# Fitting an antibody Fv to a DUF4287 domain

This site asks a binder to do different kinds of chemistry side by side: pair with lysines, cover a patch of methionine and phenylalanine, and satisfy exposed backbone groups. The target is a DUF4287 domain-containing protein from Bacteroidota, possibly a single domain of it. All structures and binding effects described here come from computational prediction, and none from experiment.

Target sequence: MDKALKTMIDNMPKNTGKSLAEWKKLLEEKSFAKHSEGVKYLKTEHNVTHGFANTIVTLSKDQDNSSEDLIENQYNGK

Starting Fv: VH: EVKLHQSGAELVNPGASVKISCKAPGYIFDDYFIEWVKQRPGHGLEWIGEIDGDDGDTNYNEKFKDKATFTADTSSNTAYMQLSSLTSDDSAVYYCAKSGFDYWGQGTTVTVSS VL: DIELTQSPSSMYASLGERVTITCKASQDIHLYLNWFQQKPGKSPKTLIYHASQLHDGVPSRFSGSGSGQDYSLIISSLEFEDMGIYYCLQDLDEPITFGGGTKLELK

Predicted structure:
Amino acid sequence: MDKALKTMIDNMPKNTGKSLAEWKKLLEEKSFAKHSEGVKYLKTEHNVTHGFANTIVTLSKDQDNSSEDLIENQYNGK
Amino acid sequence: EVKLHQSGAELVNPGASVKISCKAPGYIFDDYFIEWVKQRPGHGLEWIGEIDGDDGDTNYNEKFKDKATFTADTSSNTAYMQLSSLTSDDSAVYYCAKSGFDYWGQGTTVTVSS
Amino acid sequence: DIELTQSPSSMYASLGERVTITCKASQDIHLYLNWFQQKPGKSPKTLIYHASQLHDGVPSRFSGSGSGQDYSLIISSLEFEDMGIYYCLQDLDEPITFGGGTKLELK
């Protein structure tokens, strides 16, 4: 796992109130169809900042991809 | 390669309005916000806001909420920004970009005549 | 709003020189910092995301580092094609904000 990405994930409990695993479970229960819906939910209902909300929703996607691959796809337009 | 294609340069009178278009590939338009950015010589870059191309939901920088209006046409994968009540301060290059800023449009120069 | 302060605002450097450009945030931005390059008359080109991750197709002489409030873009050996203006941006919190830019010119 990339060092920067690991640091961002490790910072989630302090900066968002939940771990990535806890956020993934919550988002699974909500079953948002689109990236933007998940981001908006985290920002408005849980007061998560834009950067963390985007990272959480991106990392909650398809388990066939590594965390680095999911983030790369977000920033490289894939 | 330029993945987002913007409409051409505009020369407009003070007090008028202008509408800039930004056409994106469907995979960008459907899944990501389209961002709008203003660049003036000597003033750097300013984020104007963003639009969800799919449902038309918008988020504006408070500084621009009375200046800019975003719309989108899902059938053509095209986002629009309308700038109203133009003054010389609105003369700038305006960019659209994909959320994450990994792809930028080519820019649209707006010149407000004196 | 999160303010980004770039240093220097402009600089001259020789081919092959190591160049360092800095970006200081007014608060901790938790690695949510991107770097991009703009050449005259061209649209911006993204170089680095998440403080240190190289965007596809960017030469390996570019690197990014930093954490908290203090971030750097490094060009290990300057090439002629690297002339232009370099910007940082933060996407931790809205409004998204940009540094003032660093103009890089050859000696």

Numbering runs sequentially along each chain and follows no antibody scheme. At the start, aspartates in heavy-chain CDR-H2 face target Lys34 and Lys40, while light-chain loops cover target Met8, Gly51 and Phe52. Each mutant is built on the running best, initially this Fv, and compared with it.

## 1. Heavy-chain Asp52Gly

Heavy-chain Asp52, in CDR-H2, hydrogen-bonds to target Ser36. Replacing it with glycine is predicted to be tolerated, and the running best stands.

Glycine makes no stable contact, and heavy-chain Asp55 also loses its salt bridge to target Lys40. These polar links appear dispensable, perhaps because water can replace them.

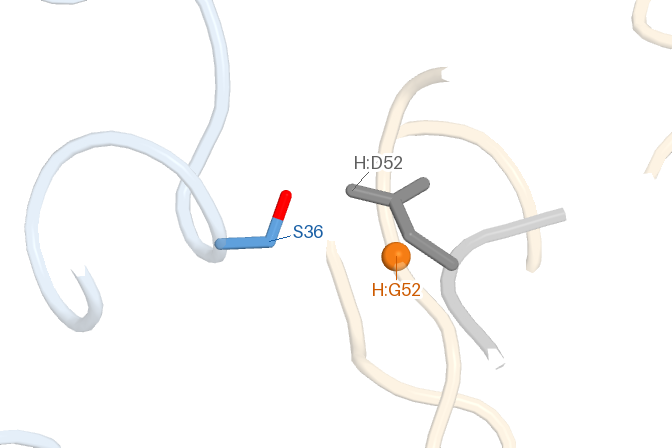
Heavy-chain Asp52Gly beside target Ser36, with the old side chain gray, the new one orange and target residues blue, as in all close-ups. The close-ups each come from a single predicted structure, whose polar contacts are dashed; only those that persist from model to model count as bonds in the text.

## 2. Light-chain Tyr32Lys

Light-chain Tyr32, in CDR-L1, lies against target Met8, Gly51 and Phe52 and hydrogen-bonds to Thr55 and the Gly51 backbone. Lysine here comes out far behind in the prediction and is dropped.

It keeps the hydrogen bonds but loses target Phe52, and light-chain His30 no longer bonds to target Asn15. A flexible, charged chain is probably a poor substitute for a ring on this largely nonpolar patch.

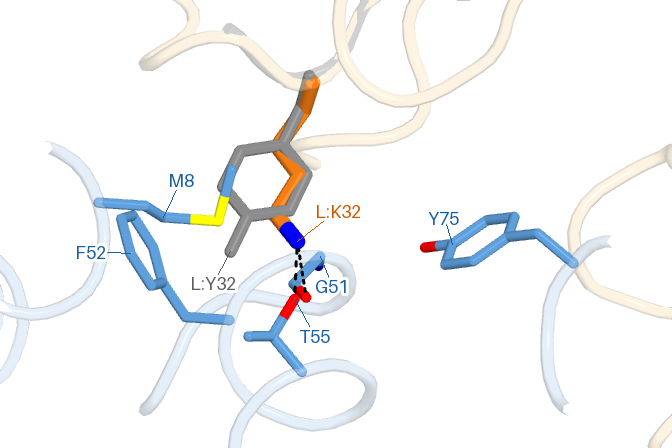
Light-chain Tyr32Lys with target Met8, Gly51, Phe52, Thr55 and Tyr75.

## 3. Heavy-chain Phe33Gln

In CDR-H1, heavy-chain Phe33 rests on target Ser36. The prediction puts the glutamine mutant level with the running best, so phenylalanine stays.

Glutamine only grazes Ser36. Heavy-chain Tyr103 gains a bond to the target Gly77 backbone, while the salt bridge from heavy-chain Asp55 and the contact of light-chain Leu31 with target Met8 lapse. A ring presumably earns little against a small, polar serine.

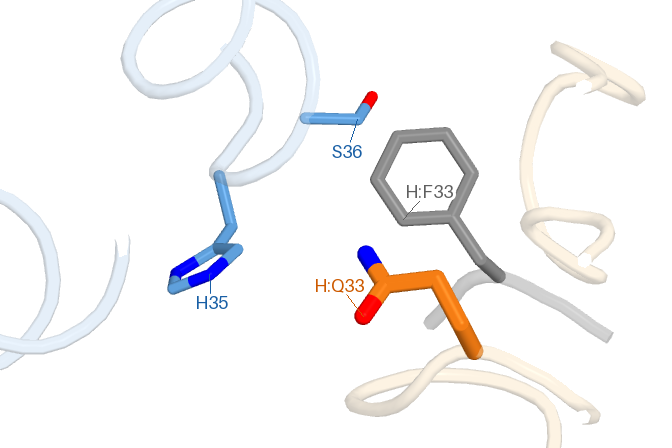
Heavy-chain Phe33Gln with target His35 and Ser36.

## 4. Light-chain His50Tyr

Light-chain His50, in CDR-L2, contacts target Met8. Tyrosine at this position is expected to hurt binding and is not kept.

It still meets Met8, and light-chain Tyr49 gains target Ile71 and Glu72. However, light-chain His30 leaves target Asn15, and light-chain Leu31 leaves target Thr7. The larger ring may shift the light chain at the expense of CDR-L1.

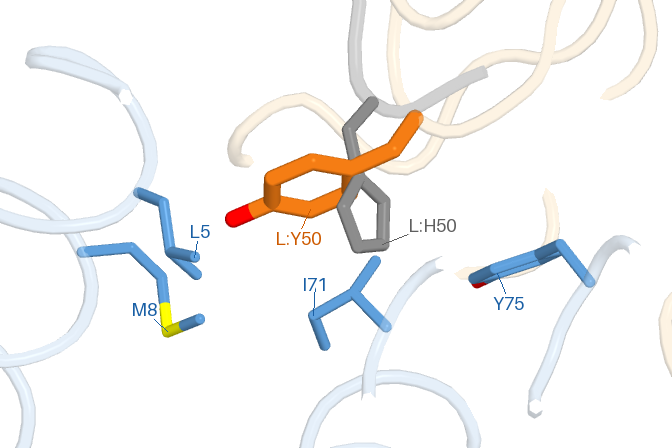
Light-chain His50Tyr with target Leu5, Met8, Ile71 and Tyr75.

## 5. Light-chain Tyr32Trp

This mutation enlarges the ring that covers target Met8, Gly51 and Phe52 and bonds to Gly51 and Thr55. The result is a predicted loss, so tyrosine remains.

Tryptophan extends the packing to target Thr55 and Tyr75 but forms none of tyrosine's hydrogen bonds. The heavy chain picks up bonds to target Asn73, Gln74 and Gly77 and loses the salt bridge from its Asp55. Such distant changes suggest that the bulky indole fits only by displacing the Fv.

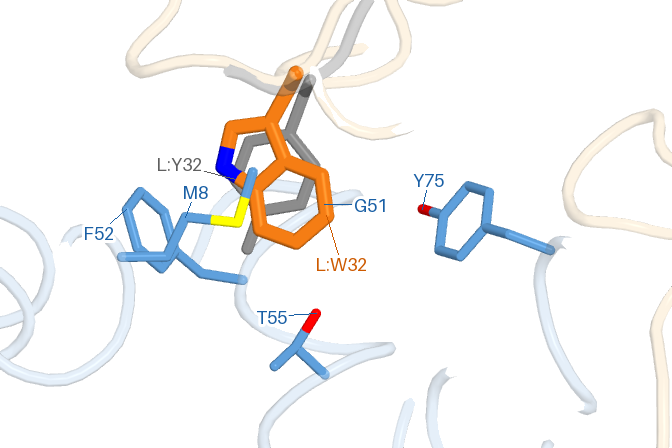
Light-chain Tyr32Trp with target Met8, Gly51, Phe52, Thr55 and Tyr75.

## 6. Light-chain Tyr32Asp

Here a short carboxylate replaces the tyrosine lying over target Met8, Gly51 and Phe52. The mutation is predicted to be severely damaging and is discarded.

The model finds no reliable bound arrangement, so there are no new contacts to read. Plausibly, aspartate leaves the patch uncovered and brings a charge that is costly to bury.

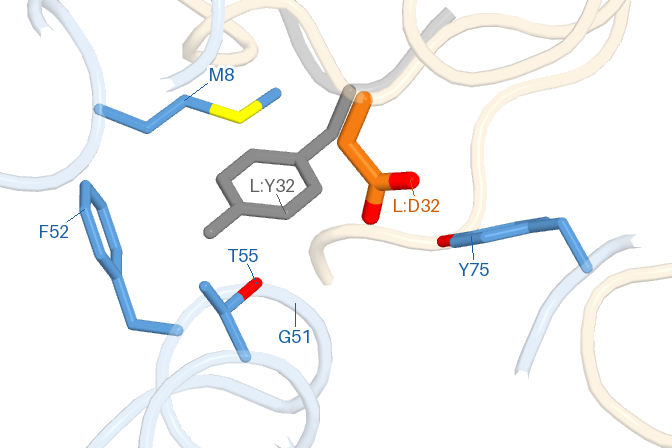
Light-chain Tyr32Asp, laid onto the earlier design's pose, with target Met8, Gly51, Phe52, Thr55 and Tyr75.

## 7. Light-chain Leu92Trp

Light-chain Leu92, in CDR-L3, touches target Phe52, and its backbone hydrogen-bonds to target Thr49, His50 and Gly51. Tryptophan brings a large predicted loss, and leucine is retained.

The indole lies against target Thr49 and Phe52, but the bond to Thr49 disappears, and light-chain His30 loses both target Asn15 and Phe52. New backbone bonds to target Tyr75 and Gly77 do not compensate. The indole probably crowds the neighboring CDR-L1.

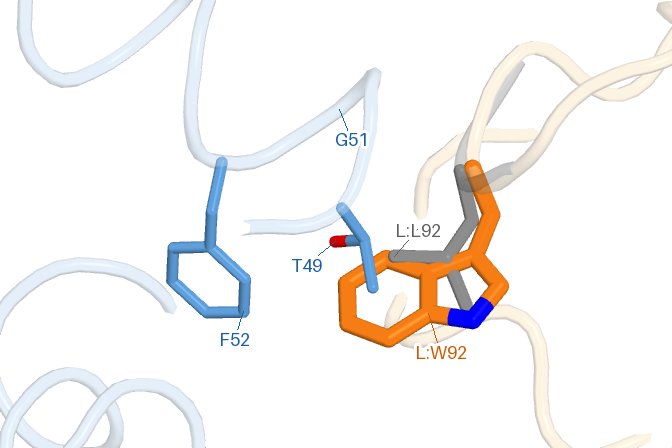
Light-chain Leu92Trp with target Thr49, Gly51 and Phe52.

## 8. Light-chain Leu92His

A smaller ring now replaces the leucine beside target Phe52, whose backbone pairs with target Thr49 through Gly51. The mutant comes out neither ahead nor behind in the prediction and is not adopted.

Histidine contacts target Thr49 and Phe52 and preserves the backbone bonds, although light-chain His30 loosens against target Asn15. A medium-sized side chain seems to fit even when polar.

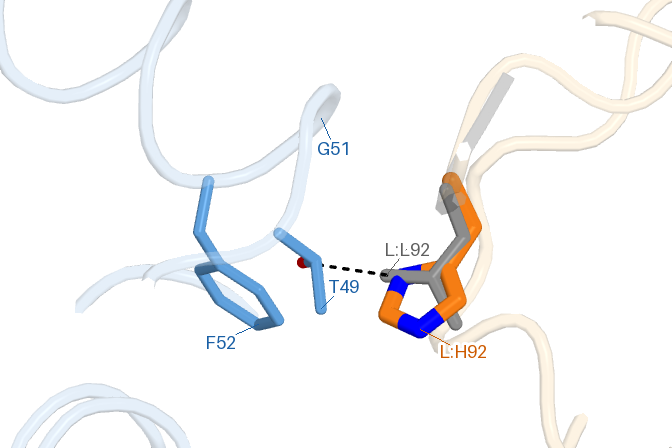
Light-chain Leu92His with target Thr49, Gly51 and Phe52.

## 9. Light-chain Leu92Thr

Threonine shortens the same side chain, which as leucine reaches target Phe52. This is predicted to be tolerated, leaving the running best unchanged.

The backbone bonds survive, while this residue loses target Phe52 and light-chain His30 loses target Asn15. The position therefore appears to work mainly through its backbone, and losing Asn15 alone is unlikely to explain the earlier predicted losses.

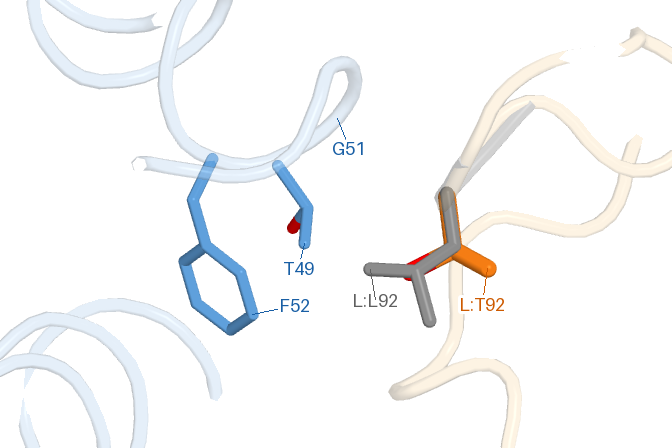
Light-chain Leu92Thr with target Thr49, Gly51 and Phe52.

## 10. Light-chain Asp56Thr

Light-chain Asp56, in CDR-L2, has no consistent contact with the target. With threonine there is no clear predicted gain or loss, so aspartate stays.

Threonine hydrogen-bonds to target Asn76 through both backbone and side chain. At the rim of the interface, such bonds may merely replace those to water.

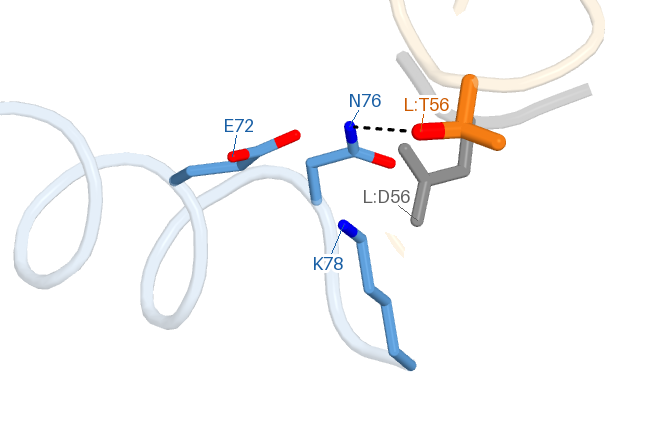
Light-chain Asp56Thr with target Glu72, Asn76 and Lys78.

## 11. Heavy-chain Gly100Phe

Heavy-chain Gly100, in CDR-H3, has no side chain and no lasting target contact. Phenylalanine here is expected to help binding, and this mutant becomes the running best.

The ring settles against target Asn54, Gln74 and Tyr75. Heavy-chain Asp52 also gains a salt bridge to target Lys34, and light-chain His55 bonds to the target Tyr75 backbone. The likely reason is that the ring fills vacant space, burying surface without costing existing contacts.

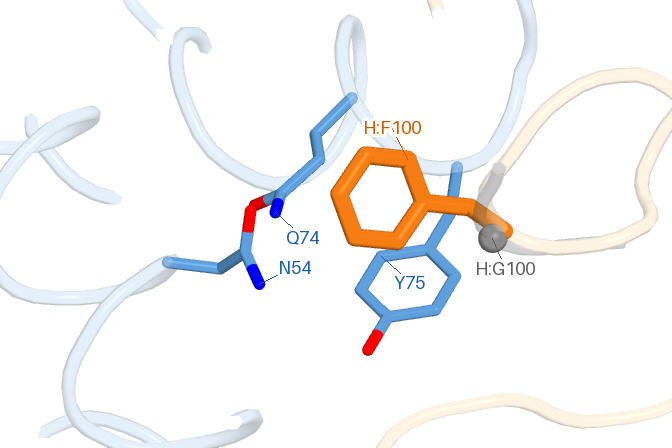
Heavy-chain Gly100Phe with target Asn54, Gln74 and Tyr75.

## 12. Light-chain Tyr32Phe

This mutation removes the hydroxyl from the ring that covers target Met8, Gly51 and Phe52 and bonds to Gly51 and Thr55. The prediction shows essentially no change, and tyrosine is kept.

Phenylalanine holds the same packing without the hydrogen bonds. Since lysine kept those bonds and fell far behind in the prediction, a ring of this size seems to be what matters.

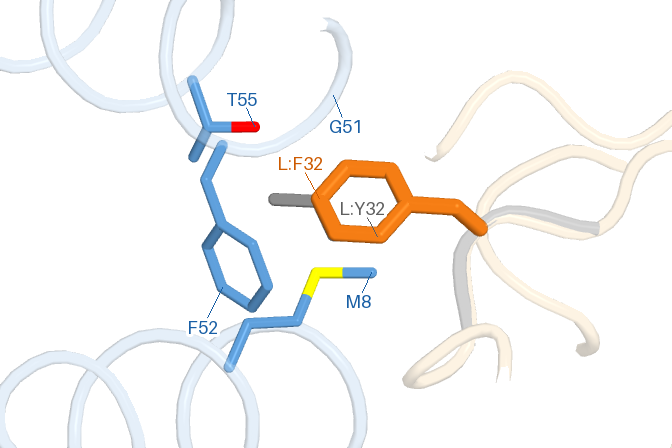
Light-chain Tyr32Phe with target Met8, Gly51, Phe52 and Thr55.

## 13. Light-chain Asp56Tyr

In the running best, light-chain Asp56 now touches target Asn76, bonds to it through its backbone, and sits near the like-charged target Glu72. Tyrosine comes out level in the prediction and is not carried forward.

It keeps the Asn76 contacts and removes the charge. Any repulsion from Glu72 is probably weak, perhaps screened by solvent.

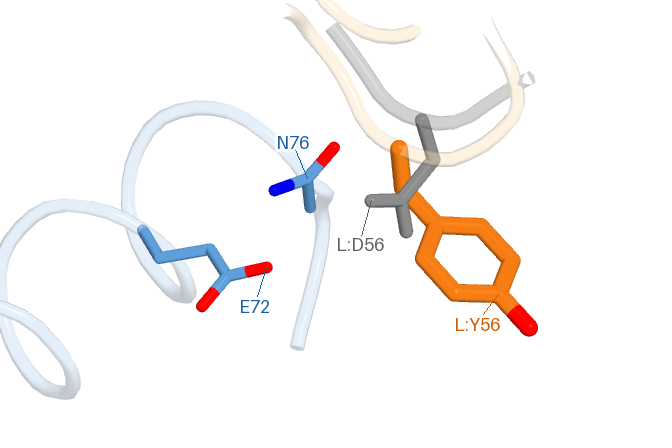
Light-chain Asp56Tyr with target Glu72 and Asn76.

## 14. Light-chain Ser52Phe

Light-chain Ser52, in CDR-L2, just brushes target Ala4. Phenylalanine is expected neither to help nor to hurt, so serine remains.

The ring does make fuller contact with Ala4, but a lone methyl group presumably offers too little surface to matter.

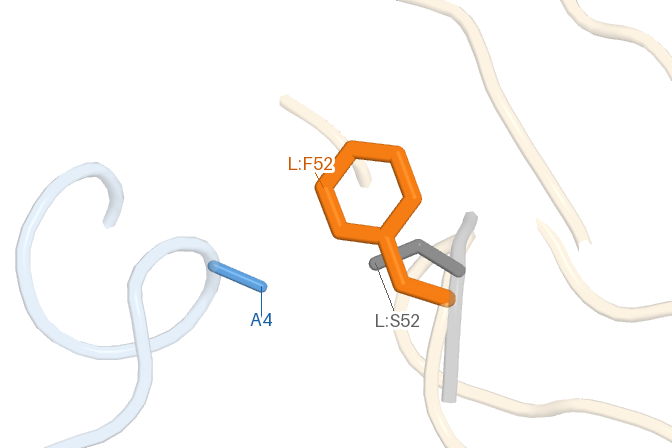
Light-chain Ser52Phe with target Ala4.

## 15. Heavy-chain Asp30Thr

Heavy-chain Asp30, in CDR-H1, makes no persistent target contact in the running best. Threonine is predicted to be neutral and is set aside.

It comes only marginally within reach of target Lys34, so the position is probably too peripheral for this swap to register.

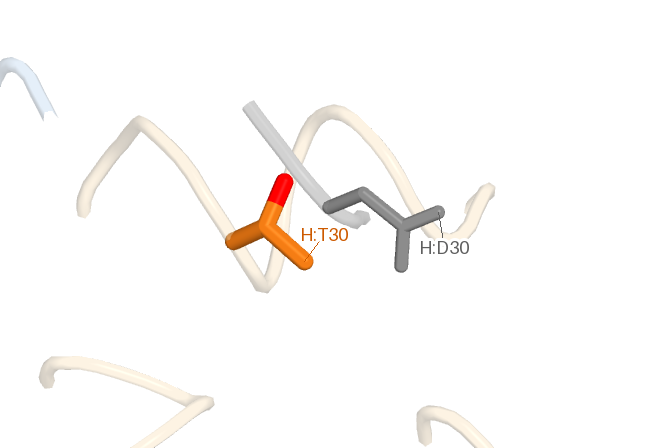
Heavy-chain Asp30Thr, with no target residue close enough to be drawn.

## 16. Heavy-chain Asp102Ser

Heavy-chain Asp102, in CDR-H3, lies against target Tyr75 and Asn76 and bonds to the Gly77 backbone. Serine is predicted to be advantageous and joins Phe100 in the running best.

It bonds to the target Tyr75 backbone instead. Heavy-chain Asp31 gains a bond to the target His35 backbone, light-chain Gln53 trades packing for a bond to target Asp2, and heavy-chain Lys98 loses its bond to target Gln74. These exchanges do not settle the cause, but a small, neutral hydroxyl may suit nearby backbone carbonyls better than a carboxylate does.

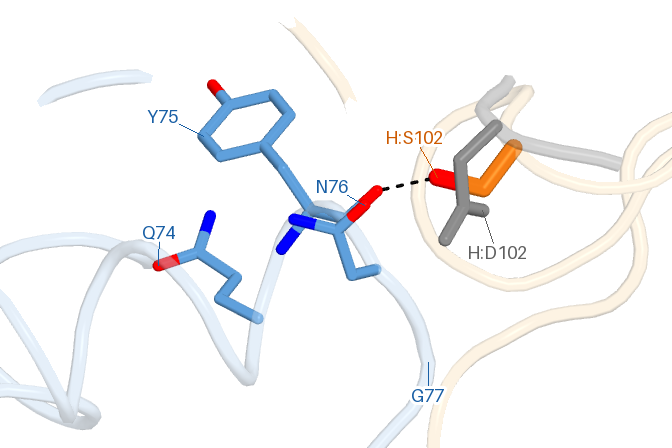
Heavy-chain Asp102Ser with target Gln74, Tyr75, Asn76 and Gly77.

## 17. Light-chain Tyr32Asn

Light-chain Tyr32 still covers target Met8, Gly51 and Phe52 and bonds to Gly51 and Thr55. The asparagine mutant comes out behind in the prediction and is dropped.

Asparagine scarcely reaches the patch, and light-chain Gln53 regains its packing against target Asp2 to little effect. Even without a charge, a short polar side chain seems unable to replace the ring.

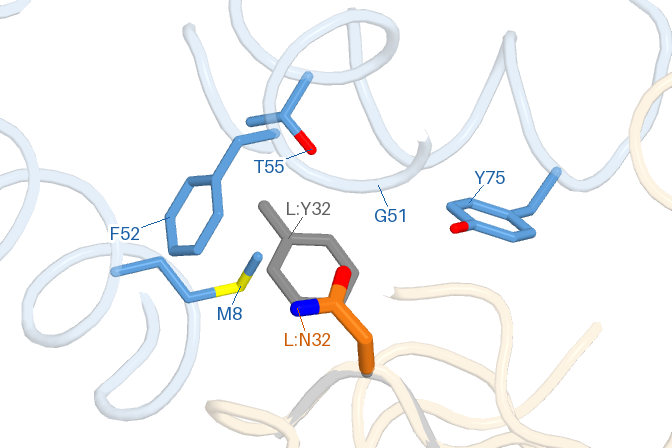
Light-chain Tyr32Asn with target Met8, Gly51, Phe52, Thr55 and Tyr75.

## The resulting Fv

The overall best carries heavy-chain Gly100Phe/Asp102Ser. It comes out far ahead of the starting Fv in the prediction, with a confidently modelled interface.

Final Fv: VH: EVKLHQSGAELVNPGASVKISCKAPGYIFDDYFIEWVKQRPGHGLEWIGEIDGDDGDTNYNEKFKDKATFTADTSSNTAYMQLSSLTSDDSAVYYCAKSFFSYWGQGTTVTVSS VL: DIELTQSPSSMYASLGERVTITCKASQDIHLYLNWFQQKPGKSPKTLIYHASQLHDGVPSRFSGSGSGQDYSLIISSLEFEDMGIYYCLQDLDEPITFGGGTKLELK

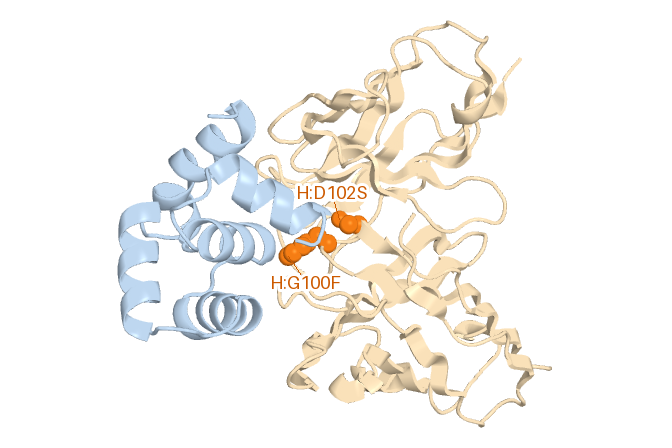
The whole final complex, with the target pale blue, the binder pale orange and the side chains that differ from the start as orange spheres.

## What this target wants from a binder

The predictions favor tyrosine or phenylalanine at light-chain 32, over target Met8, Gly51 and Phe52, and phenylalanine at heavy-chain 100, against target Asn54, Gln74 and Tyr75. They prefer a small, neutral serine to aspartate at heavy-chain 102, beside the target Tyr75 backbone. Light-chain 92 appears to need its backbone bonds to target Thr49 through Gly51 and a modest side chain, whether leucine, histidine or threonine.

Acidic residues in CDR-H2 pair with target Lys34, Lys40 and Lys43 in the final model, although the polar links disturbed in this region proved individually dispensable in the predictions. Extra rim contacts with target Ala4 or Asn76 bring no predicted gain.

The predictions disfavor charged or short polar residues at light-chain 32, and added bulk where the light chain already meets the target: tryptophan at 32 or 92, and tyrosine at 50. They favor adding a ring where there appears to be room for one, in CDR-H3.